Design review of a nanobody against flagellar protein FliS

The target was the flagellar protein FliS from Alphaproteobacteria.

Target sequence: MFSDLLKIVVDGGYAVRAYEDCARRARSRIPSEPQNAAALLLISYAAQRFVDAYDDQPLPVDEANDELTRFSSMLGTLDESLASGDPEKELSGLNSVAARIFEAVNA

Starting nanobody, numbered sequentially along the chain: QWQLVESGGGLVQAGGSLRLSCTASGRTDDVIGSGWYRQTAGNEREWVAFITVDGNTLYADSVKGRFTISRDNAKNTVYLQMNSLKPEDTAVYYCARYPKLSSSGDQYRYWGQGTPVTVSS

In silico complex, binder last:
Amino acid sequence: MFSDLLKIVVDGGYAVRAYEDCARRARSRIPSEPQNAAALLLISYAAQRFVDAYDDQPLPVDEANDELTRFSSMLGTLDESLASGDPEKELSGLNSVAARIFEAVNA
Amino acid sequence: QWQLVESGGGLVQAGGSLRLSCTASGRTDDVIGSGWYRQTAGNEREWVAFITVDGNTLYADSVKGRFTISRDNAKNTVYLQMNSLKPEDTAVYYCARYPKLSSSGDQYRYWGQGTPVTVSS
Repeated sequence: MFSDLLKIVVDGGYAVRAYEDCARRARSRIPSEPQNAAALLLISYAAQRFVDAYDDQPLPVDEANDELTRFSSMLGTLDESLASGDPEKELSGLNSVAARIFEAVNA
Repeated sequence: QWQLVESGGGLVQAGGSLRLSCTASGRTDDVIGSGWYRQTAGNEREWVAFITVDGNTLYADSVKGRFTISRDNAKNTVYLQMNSLKPEDTAVYYCARYPKLSSSGDQYRYWGQGTPVTVSS
């Protein structure tokens, strides 16, 4: 469901621009996938906040590795939750990811 | 040096199952994750499945619900369980490991040599 979005970042060498491309692709899917819109917005927001943090700065290797670890984990959580077909699991997955993004922004 | 060995491919009838294995030997670096690709003749490689260091999984829509990626860290092995196989799953399957970037910023991606899977109708 969201593996193509992760592929953009991995194939782009974990670079800031790859996250920007990923965020754009996630947003572009919303008109044709309204059932995934909340997840796609969360994915786009998580990627864009990393872009905004490093757009005009060098990206340290440790930060690039840490971000990919966090980002891939969030995408996996959303992919598993939405694939379940269970509204309670979907809501739990969305809320869990939103909370993790909030903590990363405020840490 | 990393050496990746895939196994478990072969010929199977539609509706059948196979389990692919990818065992790393030599040194093992910290990884971001591990994945499986597949490639048919004349086409680009397709991401099939990915497993994160935390154990979360992602799948291509074409295999979701039929394929399961898993790992056994004690054996340095990643598996792809393929159920309800269809003729369109016929491909060469490659495993990949995605190590963390080095301190110089270099990215390494290690590939196996591939294991062919043929699904007959």

All structures and binding changes described here were predicted by computation, not observed in experiments.

Round 1 changed the binder from G to S at position 55, N to Y at 56, L to R at 58 and L to I at 101. G55 had grazed target E80, N56 had hydrogen-bonded to target S73, L58 had rested against target S3, L6, L75, G76 and D79, and L101 had contacted target Y14 and N65. Judged against the starting design, the set conferred greatly diminished predicted binding and was dropped. No reliable complex emerged. A charge placed among the target's leucines was a plausible cause, though no mutation was isolated.

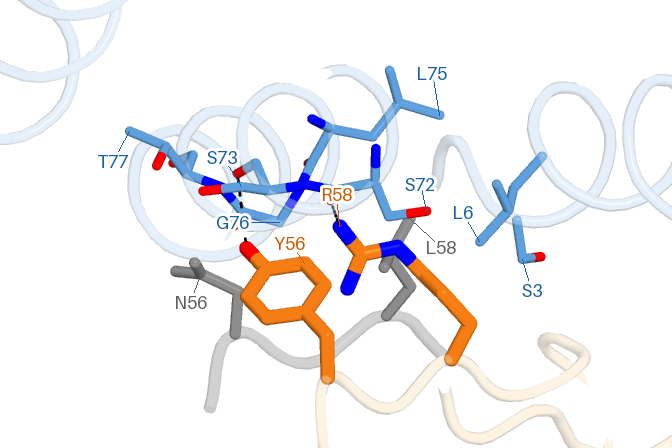
L to R at 58 and N to Y at 56, with old side chains gray, new ones orange, and target residues including L6, S73 and L75 blue. Each close-up shows one of several predicted models, with close polar atoms joined by dashes; the description keeps to bonds found in a majority of the models.

Round 2 altered CDR3: K to T at position 100, L to S at 101, Q to G at 107 and R to Y at 109. The first three had together covered target Y14 and N65, and R109 had formed a salt bridge with target D11. The predicted effect was strongly unfavorable. The binder could not be placed with confidence, perhaps because it gave up nonpolar contact and a charge pair at once.

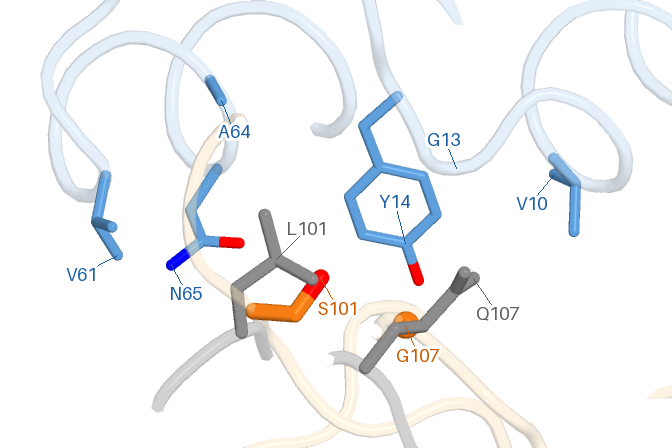
L to S at 101 and Q to G at 107, overlaid on the earlier pose near target Y14, V61 and N65.

Round 3 combined N to Y at position 56, which had touched target S73 and G76, with Q to I at 107, which had touched target Y14. Following these mutations, the binder was expected to bind less tightly than the current lead. Its position was uncertain, so loss of the hydrogen bond to target S73 was only a possible explanation.

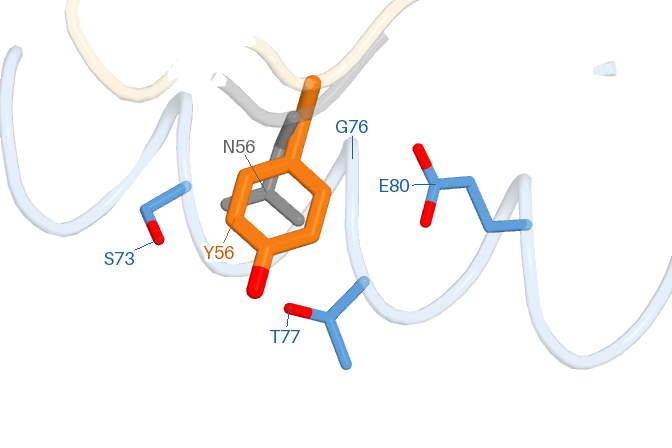
N to Y at 56 beside target S73, G76, T77 and E80.

Round 4 made a single mutation, S to N at position 103, where the serine had brushed target V61. Against the current lead, it conferred diminished predicted binding. The asparagine made the same marginal contact, leaving the result unexplained.

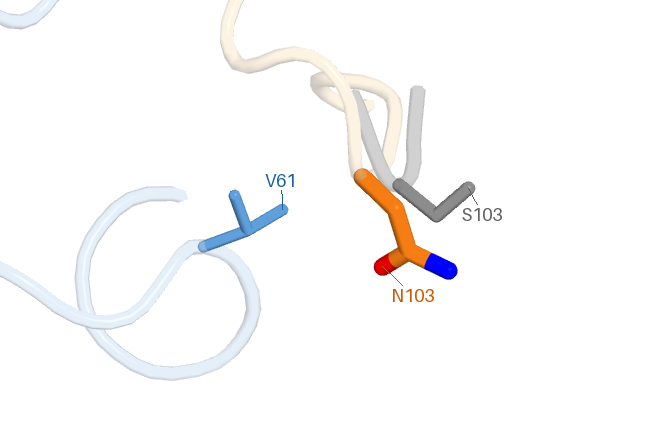
S to N at 103 near target V61.

Round 5 tried G to A at position 55, a CDR2 residue just within reach of target E80. The prediction showed essentially no effect, and glycine stayed. Alanine was equally peripheral, suggesting room for a methyl group but little for it to do.

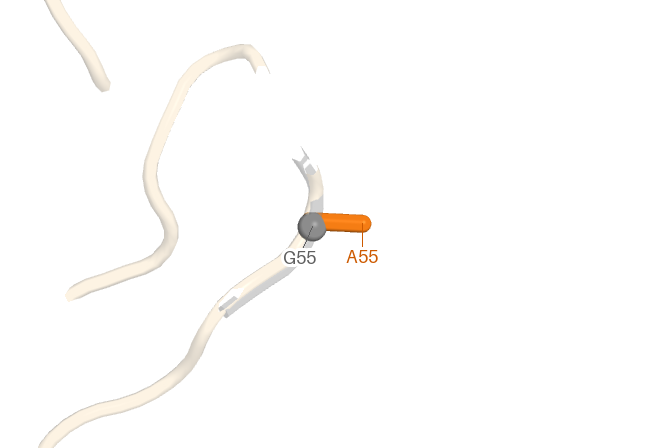
G to A at 55, with no target residue close enough to draw.

Round 6 paired L to D at position 58 with L to A at 101. The first leucine had lain against the patch around target L6 and L75, the second against target Y14 and N65. Afterward, the binder was predicted to bind far less tightly, and had no dependable pose. Aspartate probably suited neither the target's leucines nor its acidic D79, while alanine offered less surface to the tyrosine ring.

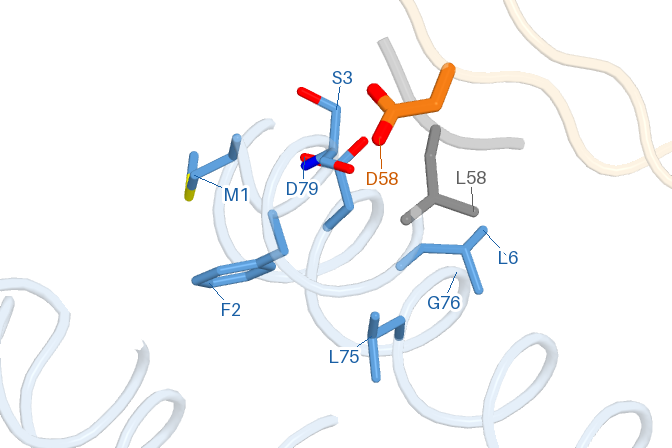
L to D at 58 among target S3, L6, L75, G76 and D79.

Round 7 introduced D to L at position 54, N to L at 56, L to F at 58 and L to T at 101. D54 and N56 had both hydrogen-bonded to target S73, while L58 had met target L6 and L75, and L101 target Y14 and N65. Relative to the current lead, modelled binding was greatly diminished. The complex was unresolved, but leucine side chains cannot form hydrogen bonds, which may have contributed.

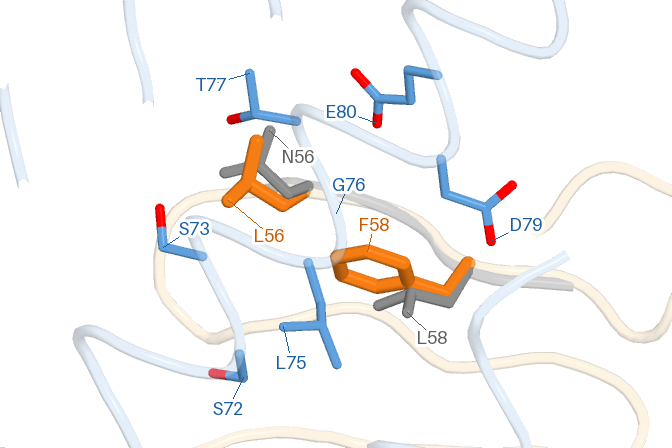
L to F at 58 and N to L at 56, overlaid on the earlier pose near target S73, L75 and G76.

Round 8 changed I to L at position 32 and L to F at 101. Both original residues had contacted target Y14 and N65, and I32 also target L68. The computed outcome was strongly unfavorable. Without a trustworthy pose, crowding around the shared target tyrosine remained a guess.

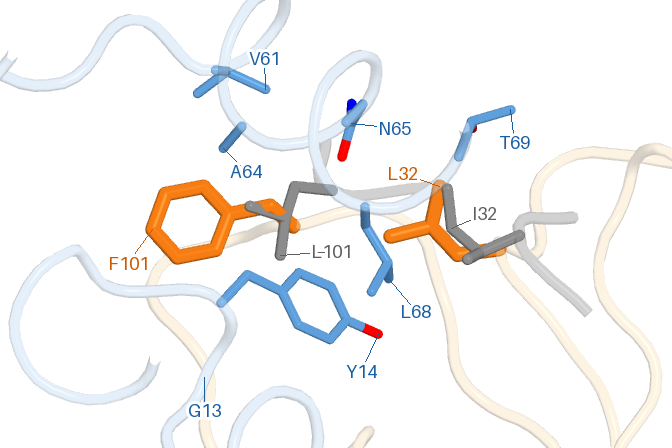
L to F at 101 and I to L at 32 around target Y14, N65 and L68.

Round 9 tested G to R at position 105, where the glycine had skimmed target V61. Following this mutation, the binder was predicted to bind more tightly, and it became the current lead. The arginine held no lasting target contact. Elsewhere, binder Y37 gained a hydrogen bond to target D11, and binder F50 and Y98 reached target V10 and Y14, respectively. Binder W47 lost target L6, and binder Q107 lost target Y14. The benefit was probably indirect, perhaps because replacing a flexible glycine changed how CDR3 sat.

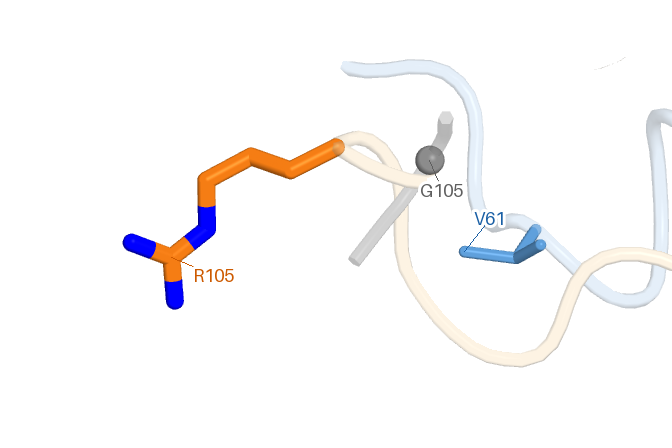
G to R at 105 near target V61.

Round 10 combined G to L at position 33 with L to F at 58. G33, in CDR1, had made no consistent contact, and L58 had touched target S3, L6, L75, G76 and D79. Judged against the current lead, the pair conferred improved predicted binding, and both were kept. L33 reached target V10, F58 retained the leucine's partners except D79, and binder F50 gained target K7. Added nonpolar contact apparently outweighed the losses, which included the salt bridge from binder K64 to target D79. Neither mutation could be credited alone.

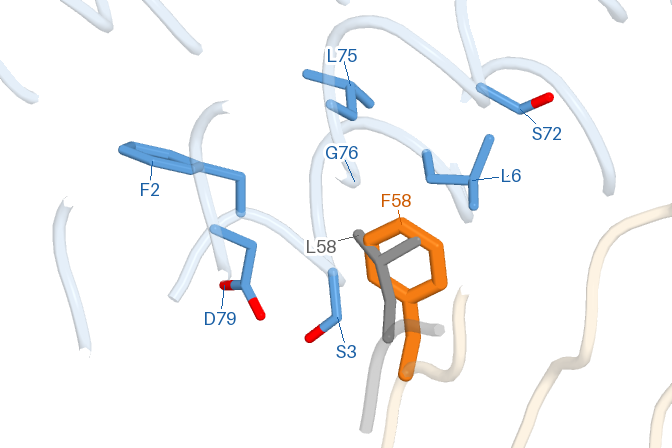
L to F at 58 among target S3, L6, L75, G76 and D79.

Round 11 made the mutation S to E at position 103, on the fringe of target V61. The predicted effect was unfavorable, and serine stayed. Glutamate found no stable partner. Since asparagine had also fared poorly, the loop may have preferred a small residue in these backgrounds.

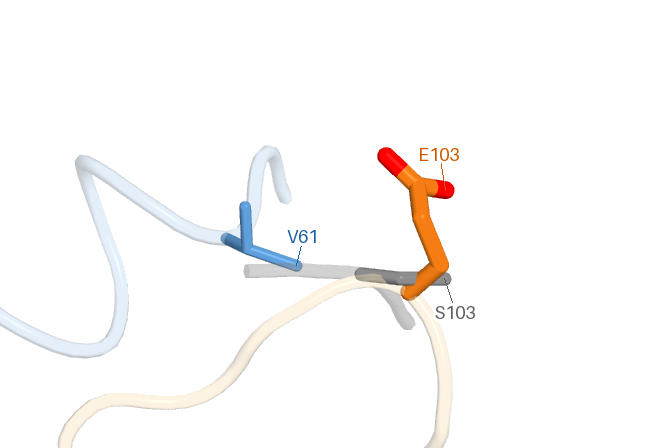
S to E at 103 near target V61.

Round 12 brought together I to L at position 32, S to D at 34, D to E at 54 and S to E at 103. I32 had touched target Y14, N65 and L68, S34 had lacked a steady partner, D54 had hydrogen-bonded to target S73, and S103 had grazed target V61. With these mutations, the binder was expected to bind more tightly, and all four entered the current lead. The new residues had the same partners as the old, while binder P99 and Y108 lost backbone hydrogen bonds to target Y14, so the contacts did not explain the gain. E103 had been detrimental alone, suggesting that its companions either offset or altered its effect.

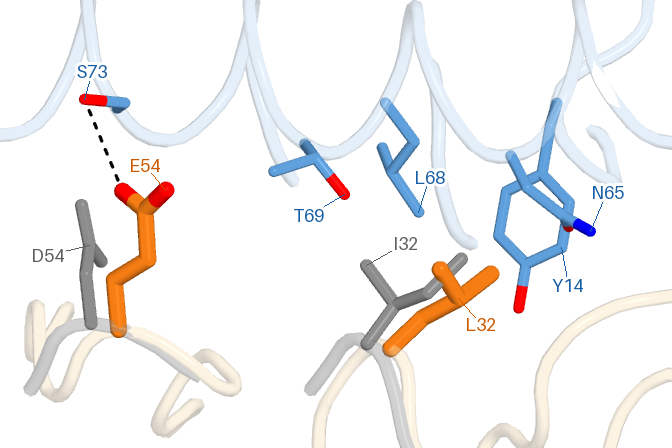
I to L at 32 and D to E at 54 beside target Y14, N65, L68 and S73.

Round 13 changed L to W at position 101 and R to I at 109. In the current lead, L101 touched target Y14 and V61 and bonded through its backbone to target N65, while R109 paired with target D11. Against that design, the mutations conferred greatly diminished predicted binding. W101 preserved the leucine's contacts, but I109 lost the salt bridge. Hydrogen bonds from binder Y37 and Y108 to target D11 also vanished, as did the contact of binder L33 with target V10. Disruption around D11 was the likeliest cause, although the bulky tryptophan could have contributed.

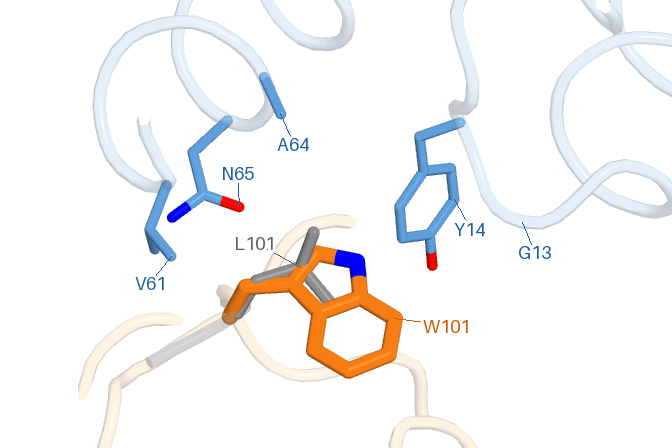
L to W at 101 beside target Y14, V61 and N65.

Round 14 tried L to F at position 33, where leucine had rested against target V10. The modelled effect was strongly unfavorable. Phenylalanine kept that contact and added target L6, L68 and S72. The ring may have been too large for the space, touching more residues while fitting less well.

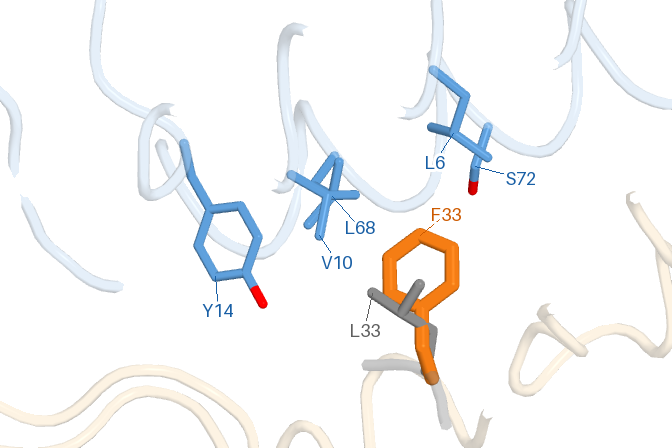
L to F at 33 among target L6, V10, Y14, L68 and S72.

Round 15 paired L to R at position 32 with L to Y at 101. Both leucines had engaged target Y14 and N65, with L32 also meeting target L68 and L101 target V61. Following the change, the binder was predicted to bind far less tightly. R32 lost target N65 and hydrogen-bonded to target T69, while Y101 extended to target L59 and A64. Despite other gains, binder F50, Y98 and Y108 lost contacts with target L6, Y14 and D11, respectively. The larger side chains may have shifted the binder out of its better fit.

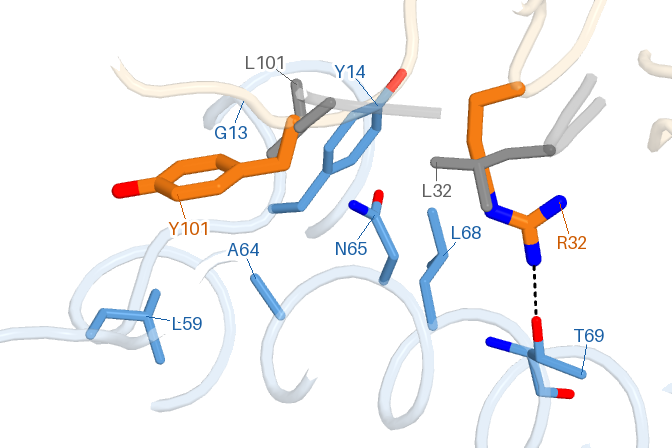
L to Y at 101 and L to R at 32 near target Y14, L59, N65 and T69.

Round 16 tested S to T at position 102, which had only brushed target V61. Compared with the current lead, it conferred no appreciable change in predicted binding and was not retained. Threonine made the same glancing contact, so its extra methyl probably added little.

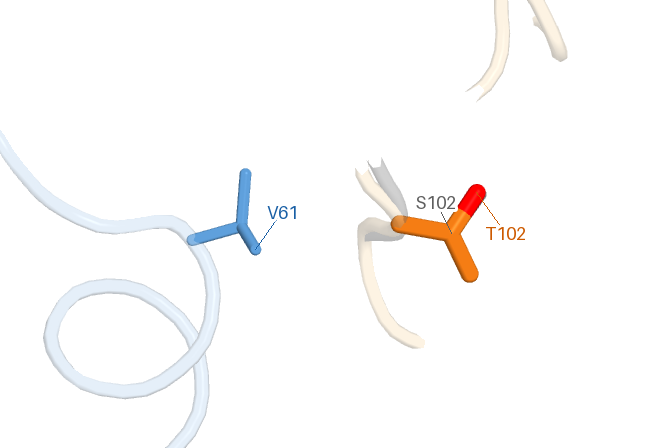
S to T at 102 near target V61.

Round 17 combined T to P at position 52 with F to M at 58. T52 had grazed target S72, and F58 had covered target S3, L6, L75 and G76. The predicted outcome was strongly unfavorable. P52 settled against target S72, M58 traded target G76 for F2 and D79, and binder N56 gained a hydrogen bond to target E80. These contacts did not account for the decline. Proline may have strained CDR2, or flexible methionine may have filled the patch less well.

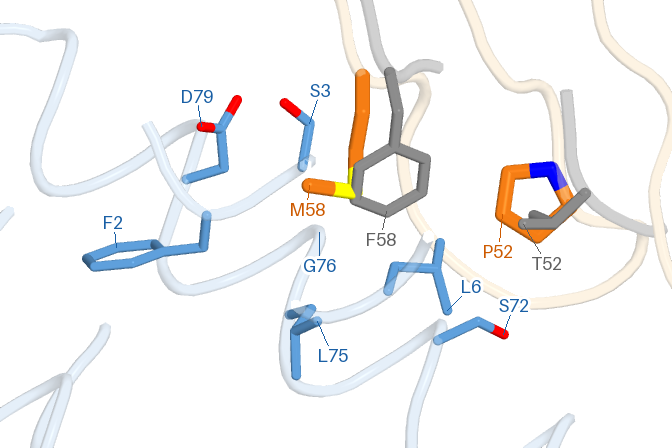
F to M at 58 and T to P at 52 near target F2, L6, S72 and L75.

Round 18 changed S to D at position 104, which had no persistent target contact. The binder was then expected to bind about as tightly as the current lead, and serine stayed. Aspartate also found no partner, consistent with a position outside the interface.

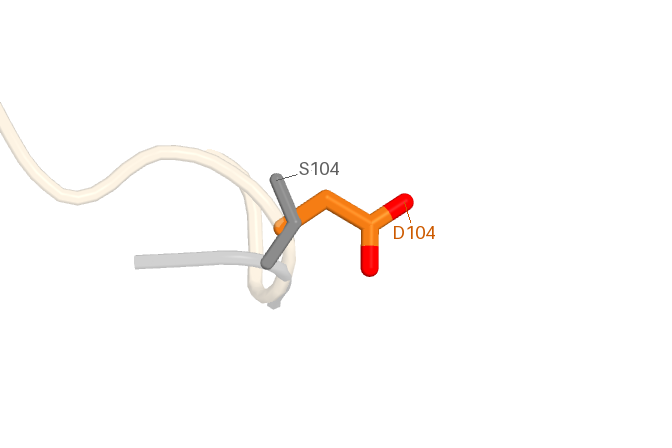
S to D at 104, with no target residue close enough to draw.

The best design came from round 12, with predicted binding far better than at the start. It carried L32, L33, D34, E54, F58, E103 and R105, and its interface was modelled with confidence.

Final sequence: QWQLVESGGGLVQAGGSLRLSCTASGRTDDVLLDGWYRQTAGNEREWVAFITVEGNTFYADSVKGRFTISRDNAKNTVYLQMNSLKPEDTAVYYCARYPKLSESRDQYRYWGQGTPVTVSS

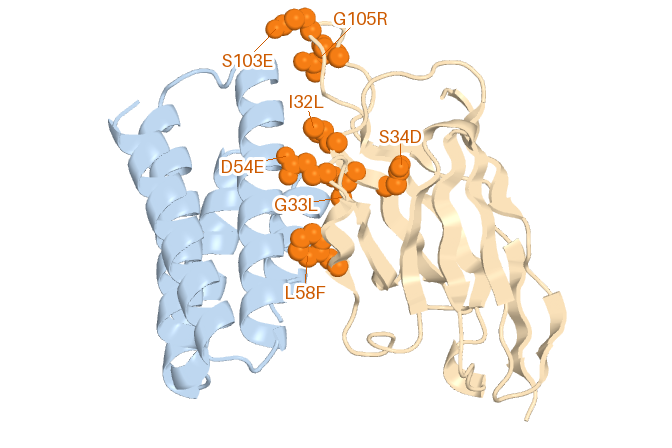
The whole final complex, with the target pale blue, the binder pale orange and side chains that differ from the start as orange spheres.

Overall, the predictions favored nonpolar side chains of the right size against the target's helices and its loop residue Y14. Binder F58 covered target L6 and L75, while binder W47, F50 and Y98 laid aromatic rings along the target stretch from S3 to Y14. Leucine suited binder position 33 against target V10, and positions 32 and 101 around target Y14. Every variant that replaced L101 fared far worse, although each also carried other mutations.

The favored polar contacts centered on target D11, held by a positive charge at binder position 109 and hydrogen bonds from binder Y37 and Y108. An acidic residue at binder position 54 bonded to target S73, while binder K100 and the backbone of L101 engaged target N65. Arginine was preferred to glycine at binder position 105, apparently for indirect reasons.

The predictions argued most directly against phenylalanine at binder position 33, and against asparagine or glutamate introduced alone at 103. With less certainty, because the mutations came in groups, they discouraged a charge or methionine at 58, proline at 52, arginine at 32, and replacing N56 or R109. Preserving the fit around target V10, D11 and Y14 appeared to matter more than reaching additional residues.